# Designing a minibinder against a helix-turn-helix regulator

The target is a helix-turn-helix transcriptional regulator from Enterobacteriaceae, or possibly one domain of it. The site is a helical surface where hydrophobic and aromatic side chains lie beside charged ones.

Target: MSEVDSIERSGESNACSSSLVIKIKNIVAHKHLIVYINMCDIVIYTNEECLSFKKGDLIFIERGLRFNCEIKKHNKESPPLQFADIDGVTLKYLKDMIHTLYGYKLDEKQLSRCLADKIIGVNTNEYYVRLFNLICNASDNITKAIKVAYLISKLEVRDKLIFSLNISAATVFSDKIRNLILEDLSRKWRLSLIADKFNVSEVTIRKRLESENTSFNNLILDLRMNKALQLLHENEKQIHQISKLIGISNPSYFIKIFKDYFGVTPKQYMLYFRIK

Starting binder, 64 residues in three helices: MSKKIELIEKIFAGFLEFLKEIKDKEFFKIVYKLLKKAVKKYPKDKKLRKILKEFEKLKKEIVK

Predicted complex (target, then binder):
Amino acid sequence: MSEVDSIERSGESNACSSSLVIKIKNIVAHKHLIVYINMCDIVIYTNEECLSFKKGDLIFIERGLRFNCEIKKHNKESPPLQFADIDGVTLKYLKDMIHTLYGYKLDEKQLSRCLADKIIGVNTNEYYVRLFNLICNASDNITKAIKVAYLISKLEVRDKLIFSLNISAATVFSDKIRNLILEDLSRKWRLSLIADKFNVSEVTIRKRLESENTSFNNLILDLRMNKALQLLHENEKQIHQISKLIGISNPSYFIKIFKDYFGVTPKQYMLYFRIK
Amino acid sequence: MSKKIELIEKIFAGFLEFLKEIKDKEFFKIVYKLLKKAVKKYPKDKKLRKILKEFEKLKKEIVK
Repeated sequence: MSEVDSIERSGESNACSSSLVIKIKNIVAHKHLIVYINMCDIVIYTNEECLSFKKGDLIFIERGLRFNCEIKKHNKESPPLQFADIDGVTLKYLKDMIHTLYGYKLDEKQLSRCLADKIIGVNTNEYYVRLFNLICNASDNITKAIKVAYLISKLEVRDKLIFSLNISAATVFSDKIRNLILEDLSRKWRLSLIADKFNVSEVTIRKRLESENTSFNNLILDLRMNKALQLLHENEKQIHQISKLIGISNPSYFIKIFKDYFGVTPKQYMLYFRIK
Repeated sequence: MSKKIELIEKIFAGFLEFLKEIKDKEFFKIVYKLLKKAVKKYPKDKKLRKILKEFEKLKKEIVK
């Protein structure tokens, strides 16, 4: 263990005590993601399953998944990962395009899917990397959907991806609550306010969220932590500014919650993904 | 509805621009077939017909 590692860490997740390795827990995919594995090796795992990906892989992560990851950078000079997200509007266009292009609906009665069916990896070449870059640089949602539909058409895992994208496109009750909270994430949200806005009882909201294996408090925490990650990745704001924007006025408390949630401090996260 | 037709026009225009860049024969054939169906469904839509003419032009370059 390097004595330079004075930042608080959760357990023994950093096996090599190197600034090249990070272990992050409780990542939630709030959008369907396309991730290019650049100069790193990555392990994505849950309590039950584990998947490994390496340099040159392109992976598709289904919306709504919660997972942990361990990333081992190959160097400090290149970004380990590159991301493109597919938001709800793009997913709606894509779903319509896929239905029209392929003229079928997937059998929704097939219920047994493992992690590899929800985080789908493919090997790439220069052609697929070019397509990924075109998706990243798309100027609008329709253009992005067209490029993603084309990329999917060239992949052997097409049917598996289409099923996963249909799951990501499906809107559930908790999404309505998330959308409301995201209008003002820093607001002091209470379940009574949500109940009033949807004109239902608090019991009704609790039961519906429970059927989705979540809670009001978990929804808010997940959203605030995800926003914190976004702001850290952008690297334009200081920790106290981020804390305030997500509705946690005490920066020290923010740091504690962030570390408890992700297993690393905001500073550790920012330094790991920062180039230079 | 006029808004639905406008969306269809934008989607096929987007496919046209993308296919001009990529020039993938198989993908072109799929989109071209769908565009012909759309033109039949909305025969008085001038923009879809214009897009179809552009696809016919591109066909000569991609599908010989």

All structures are computed, and the effect of each change is inferred from prediction, not measurement. Residues numbered up to 64 are the binder's; higher numbers are the target's.

## Helix 1 and its neighbors

Problem: Binder Ile11, in helix 1, rests on target Met97. Would tyrosine in its place make predicted binding worse or better?

Solution: Better. Tyr11 keeps Met97, adds Tyr93, Asp96 and Ile142, and hydrogen-bonds to Asp96. Its broad ring and polar tip probably suit this partly greasy, partly charged patch. This variant becomes the running best.

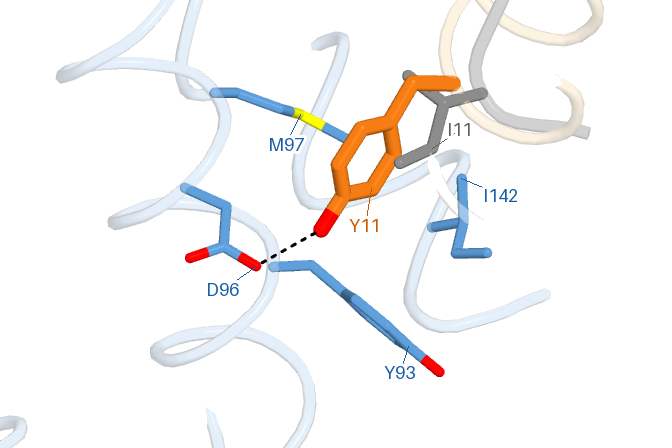
Tyrosine in place of Ile11 beside Tyr93, Asp96, Met97 and Ile142, with the old side chain gray, the new orange and target residues blue. Here and below, any dashes link polar atoms that lie close in one sampled model; some don't hold up in repeat predictions, and the text doesn't count them.

Problem: Phe15 contacts Met97, Leu101 and Ile146, while Glu21 grazes Leu134. Is a variant with glutamine in place of Tyr11, methionine in place of Phe15 and phenylalanine in place of Glu21 a predicted improvement?

Solution: No, a large step backward, with no reliable binding arrangement. Removing two rings may leave the hydrophobic surface poorly covered.

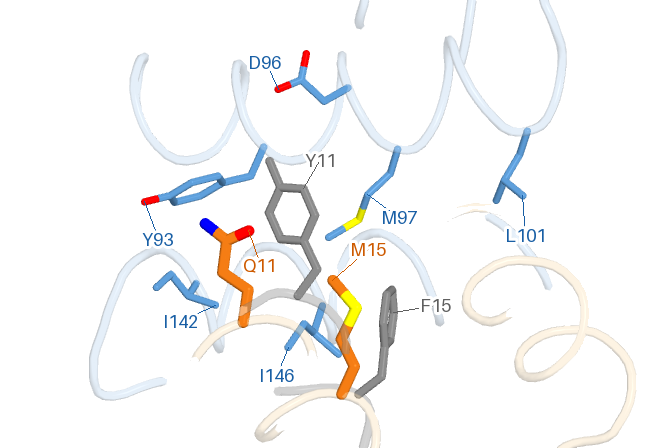
Replacements at 11 and 15 near Tyr93, Met97, Leu101 and Ile146.

Problem: Phe18 lies against Ile146, Lys147 and Tyr150. In the loop, Ile22 and Asp24 touch Tyr150; Asp24 also hydrogen-bonds to it and forms a salt bridge with Lys154. Is modelled binding tighter with phenylalanine, leucine, methionine and tyrosine in place of Tyr11, Phe18, Ile22 and Asp24, respectively?

Solution: No, far weaker, and the binder's placement is uncertain. Losing the Tyr11 hydroxyl and Asp24 charge may contribute.

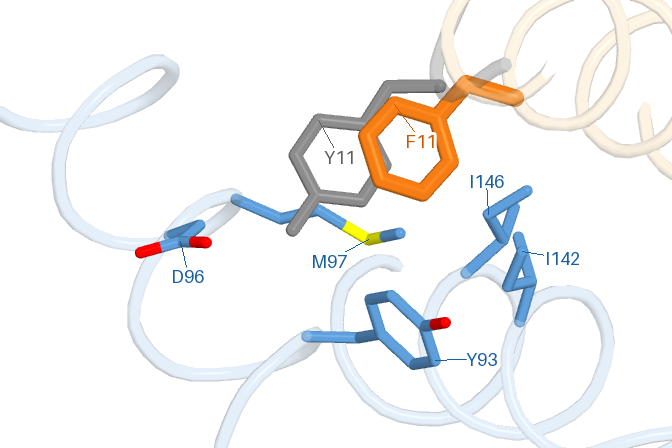
Phenylalanine in place of Tyr11 near Tyr93, Asp96 and Met97.

Problem: Lys10 touches Ile142; loop Lys23 and helix 3 Ile62 make no lasting contact. Is predicted binding preserved, improved or reduced with isoleucine in place of Lys10, proline in place of Lys23 and threonine in place of Ile62?

Solution: Reduced. Ile10 retains Ile142 and Phe18 gains Leu131, while Leu7 loses Tyr93. These shifts identify no clear cause.

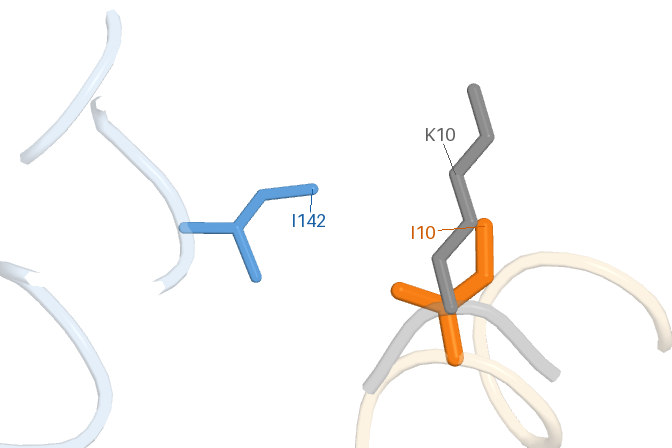
Isoleucine in place of Lys10 beside Ile142.

Problem: Tyr11 sits on Met97, while Phe18, Ile22 and Asp24 surround Tyr150. Would valine, arginine, tyrosine and tryptophan in their respective places make computed binding worse or better?

Solution: Far worse, with no convincing complex. The variant shrinks one anchor, puts charge against hydrophobic Ile146 and removes the acid facing Lys154; any could matter.

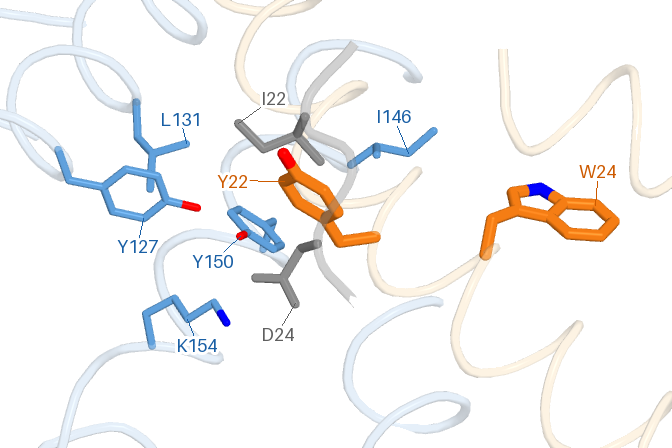
Replacements at 22 and 24, overlaid on the earlier pose, near Tyr127, Tyr150 and Lys154.

Problem: Phe15 and helix 2's Leu34 share Leu101, and Leu34 also touches Thr100. Do methionine, tyrosine, arginine and phenylalanine in place of Phe15, Phe18, Asp24 and Leu34 give a predicted improvement?

Solution: No, a major setback that leaves the docking unresolved. Repulsion between Arg24 and Lys154 is one possible cause.

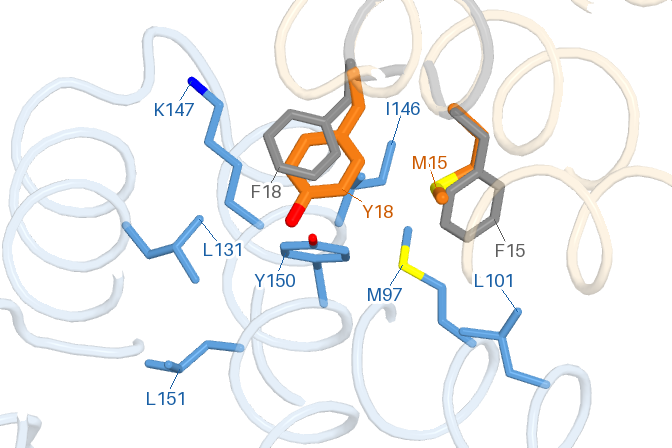
Replacements at 15 and 18, overlaid on the earlier pose, near Met97, Ile146 and Tyr150.

Problem: Phe27, in helix 2, leans on Tyr150. Is tighter binding expected with leucine in place of both Tyr11 and Phe18, lysine in place of Glu21 and tyrosine in place of Phe27?

Solution: No, weaker. Leu11 gains Ile146 but loses Tyr93 and Asp96, and Leu18 loses Lys147. Lys21 makes a backbone hydrogen bond with Arg130 and Tyr27 adds Ser153, apparently too little to offset the missing rings.

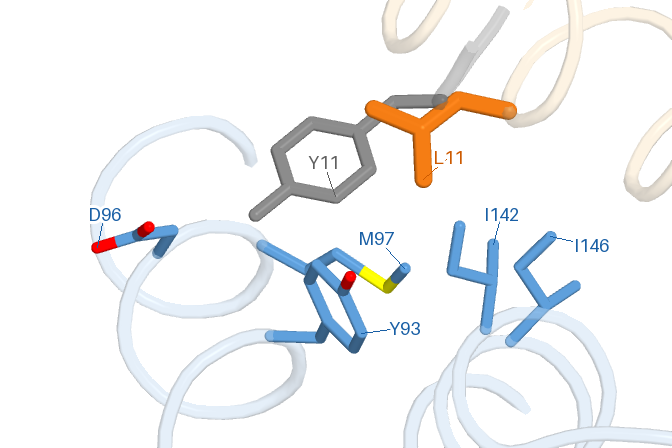
Leucine in place of Tyr11 near Tyr93, Asp96 and Ile146.

Problem: Leu7 touches Tyr93, while Glu26 has no regular partner. How does predicted binding respond to phenylalanine, valine, leucine and tryptophan in place of Leu7, Lys10, Phe18 and Glu26?

Solution: It is greatly reduced. Positions 7 and 10 keep their partners and Trp26 reaches Ser153 and Lys154, but Leu18 again loses Lys147. The contacts hardly explain so large a drop.

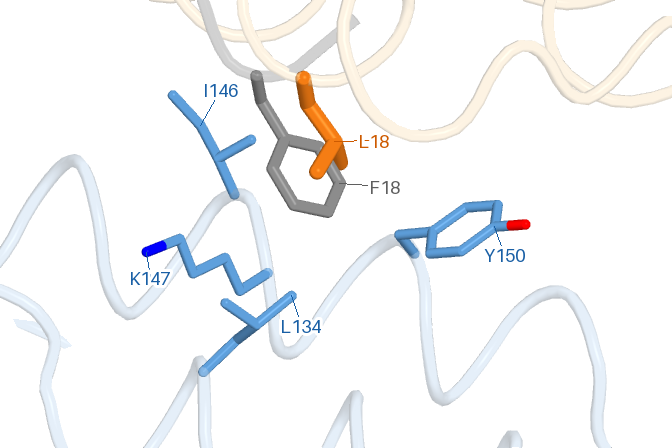
Leucine in place of Phe18 near Ile146, Lys147 and Tyr150.

## The loop and its flanking helices

Problem: Asp24 pairs with Lys154, Glu26 is unpartnered and Val31 brushes Leu101. Would leucine, phenylalanine and alanine in their respective places make modelled binding worse or better?

Solution: Much worse; no dependable pose emerges. Stripping two acids from near Lys154 plausibly hurts.

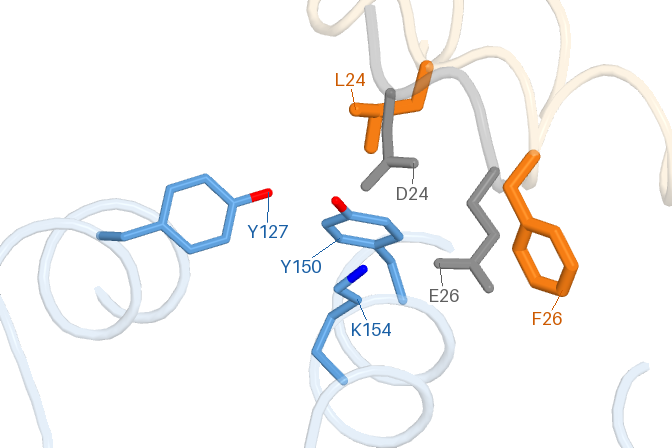
Replacements at 24 and 26 near Tyr150 and Lys154.

Problem: Lys23 holds no steady contact. Is proline in its place, alone, a predicted improvement?

Solution: No, a step backward. Pro23 finds no partner either, but its restricted backbone may distort the loop. It could also account for the earlier proline variant's decline.

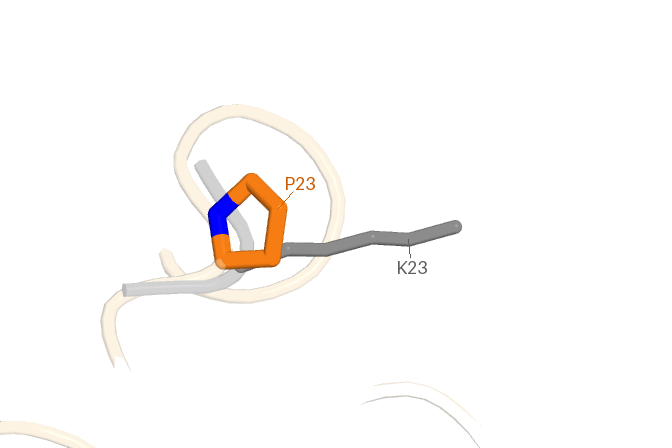
Proline in place of Lys23, with no target residue close enough to draw.

Problem: Glu26 also lacks a steady contact. Is computed binding tighter with methionine in its place?

Solution: No, weaker. Met26 gains nothing, and longer-range attraction to Lys154 may be lost.

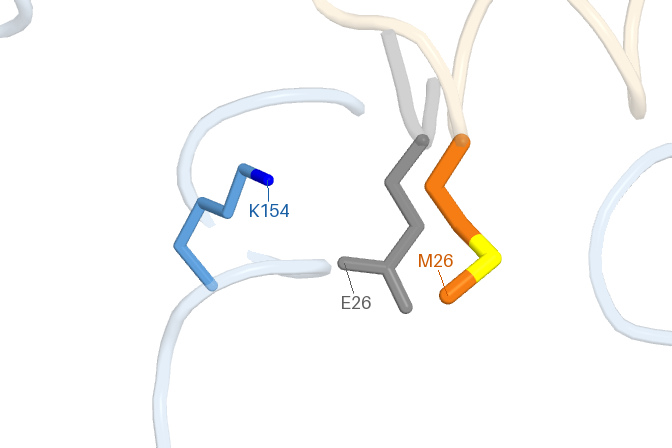
Methionine in place of Glu26 near Lys154.

Problem: Glu21 grazes Leu134, while Asp24 and Phe27 hold Tyr150. Is predicted binding preserved, improved or reduced with arginine, glutamate and tryptophan in their respective places?

Solution: Reduced. Trp27 spreads onto Leu101, Ile146 and Ala149 and hydrogen-bonds to Tyr102. However, Glu24 keeps the salt bridge without the Tyr150 hydrogen bond, and Arg21, now against Leu134, brings positive charge near Lys147. These costs may outweigh the extra packing.

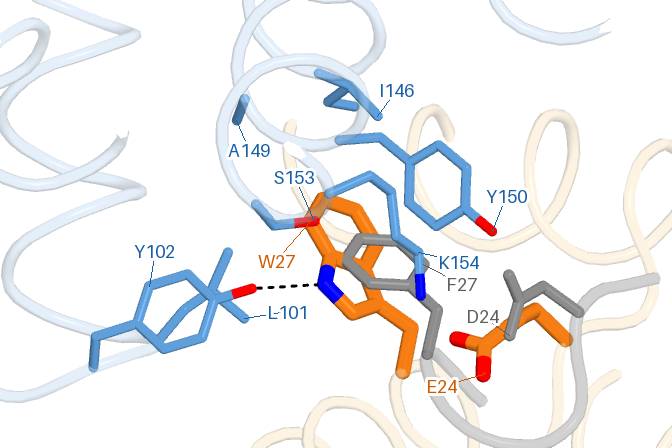
Replacements at 24 and 27 near Leu101, Tyr102, Tyr150 and Lys154.

Problem: Phe15 and Phe18 share Ile146, and Glu21 skims Leu134. Would methionine, tryptophan and aspartate in their respective places make expected binding worse or better?

Solution: Far worse. Trp18 adds Leu131 and Leu134, but Met15 loses Leu101 and Asp21 has no partner. More contact from a bigger ring need not mean a better fit.

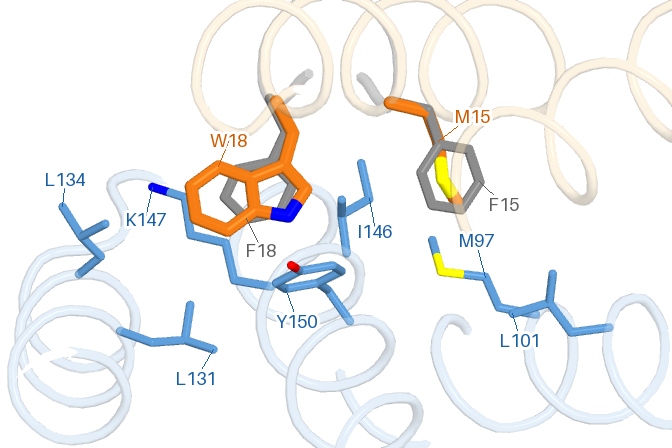
Replacements at 15 and 18 near Leu101, Leu131, Leu134 and Ile146.

Problem: Ile22 touches Tyr150, and Leu34 touches Thr100 and Leu101; Phe55 and Lys59, in helix 3, lack partners. Do glutamate, asparagine, tyrosine and glutamate in their respective places give a predicted improvement?

Solution: Yes. Glu22 keeps Tyr150, hydrogen-bonds to Tyr127 and forms a salt bridge with Arg130. Asn34 hydrogen-bonds to the Leu101 backbone, Phe27 and Ile30 gain Leu101, and Leu7 loosens from Tyr93. Positions 55 and 59 stay unpartnered. Polar pairing at the edges probably helps, though no replacement is isolated. All four enter the running best.

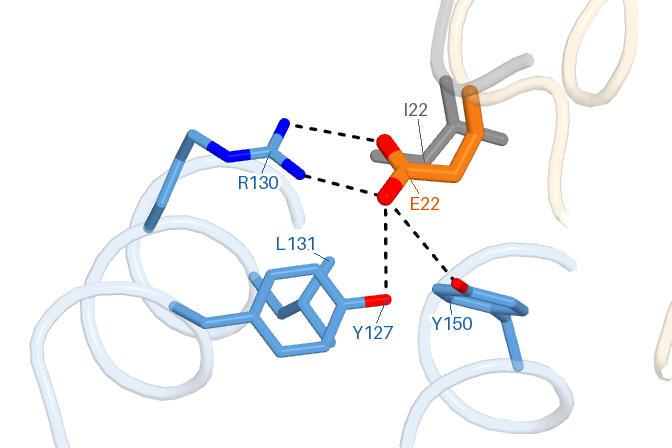
Glutamate in place of Ile22 near Tyr127, Arg130 and Tyr150.

## Packing along the helices

Problem: Leu7 now skims Tyr93, Phe18 and Asp24 hold Tyr150, and Val31 rests on Leu101. Is modelled binding tighter with phenylalanine, tyrosine, glutamate and threonine in their respective places?

Solution: No, far weaker, without a credible pose. New hydroxyls at 18 and 31 may suit their hydrophobic surroundings poorly.

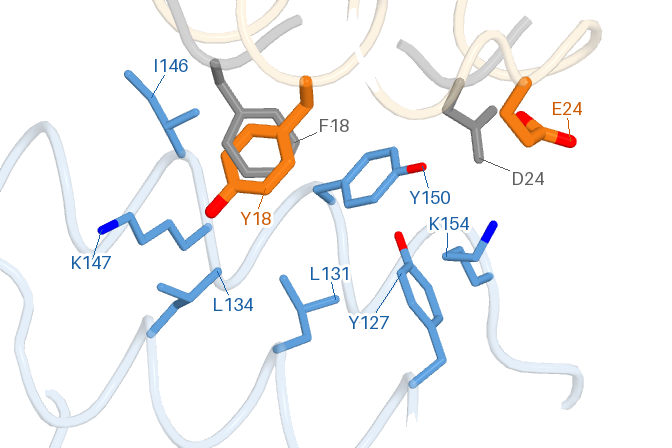
Replacements at 18 and 24 near Ile146, Tyr150 and Lys154.

Problem: Tyr11 bonds to Asp96, Phe27 spans Leu101, Tyr150 and Ser153, and Asn34 bonds to Leu101. What happens to predicted binding with glutamate, leucine and tryptophan in their respective places?

Solution: It is sharply reduced, and the binder sits differently. Glu11 moves to Ser139, Thr143 and Lys147, Trp34 takes over tyrosine's patch, and Leu27 keeps only Tyr150. Repulsion between Glu11 and Asp96 may encourage the shift.

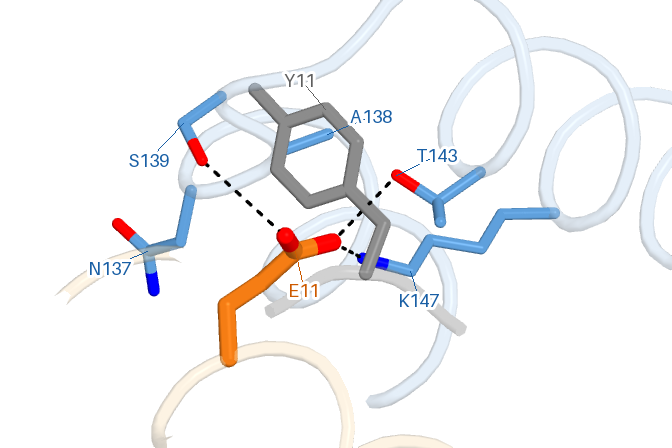
Glutamate in place of Tyr11 near Ser139, Thr143 and Lys147, with the old binder overlaid on the new pose.

Problem: Ile8 has no steady partner, Lys10 touches Ile142, and Ile30 touches Leu101 and Tyr102. Would leucine, isoleucine and leucine in their respective places make computed binding worse or better?

Solution: Better. Leu8 grazes Thr100 and the others keep the same partners, so contacts explain little. Ile10 may match hydrophobic Ile142 better, and leucine generally favors helices. All three join the running best.

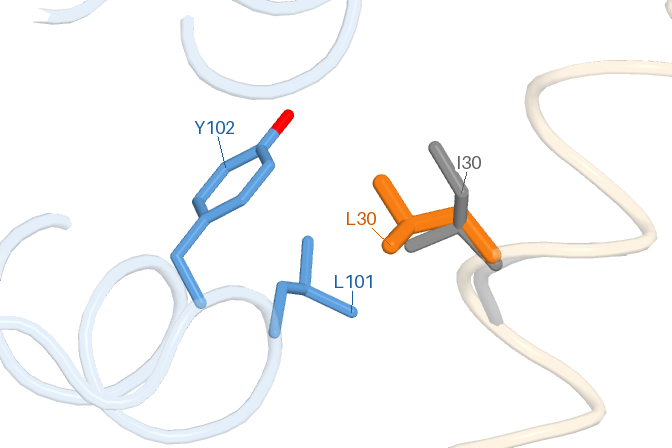
Leucine in place of Ile30 beside Leu101 and Tyr102.

Problem: Ile5, Glu6, Ile62 and Val63 make no lasting target contact. Do leucine, lysine, threonine and phenylalanine in their respective places give a predicted improvement?

Solution: No, roughly equal, probably because all stay off the interface. The running best stands.

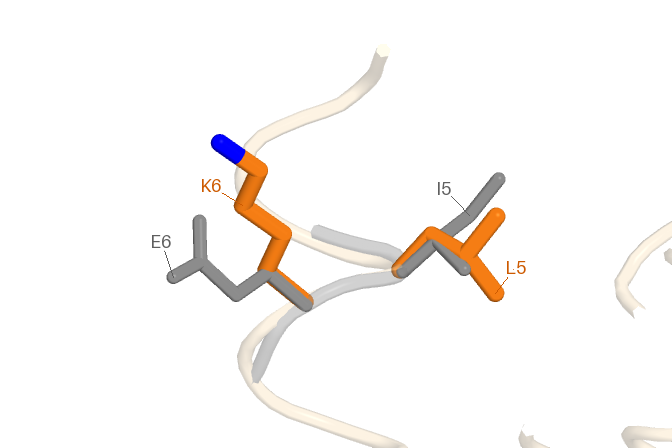
Replacements at 5 and 6, with no target residue close enough to draw.

## The whole interface

The best design carries Leu8, Ile10, Tyr11, Glu22, Leu30, Asn34, Tyr55 and Glu59. It is predicted to bind far better than the start, with a confidently modelled interface.

Final binder: MSKKIELLEIYFAGFLEFLKEEKDKEFFKLVYKNLKKAVKKYPKDKKLRKILKEYEKLEKEIVK

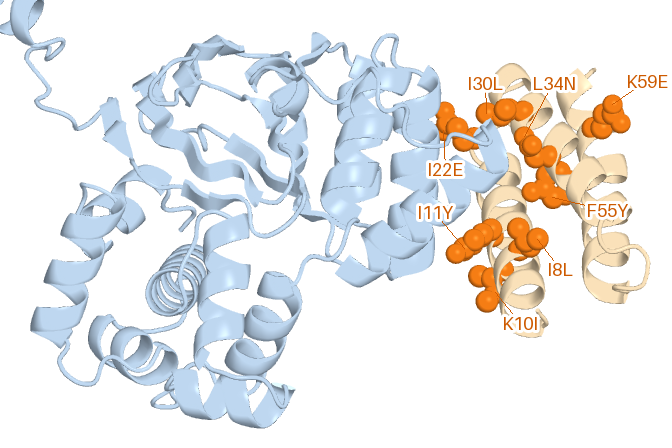
The final complex, target pale blue and binder pale orange, with changed side chains as orange spheres.

The predictions favor an aromatic center: tyrosine at 11 covering Met97 and bonding to Asp96, and phenylalanines at 15, 18 and 27 across Leu101, Ile146 and Tyr150. Aliphatic side chains at 10, 30 and 31 extend the packing onto Ile142, Leu101 and Tyr102. The edges favor polar partners: Glu22 for Arg130, Asn34 for the Leu101 backbone, and Asp24 and Glu26 for Lys154, which both pair with it in the final model.

The predictions discourage proline at 23, removing the acids near Lys154, positive charge near Lys147, and resizing the central rings. Only Tyr11, Pro23 and Met26 are tested singly, so the other preferences are less certain.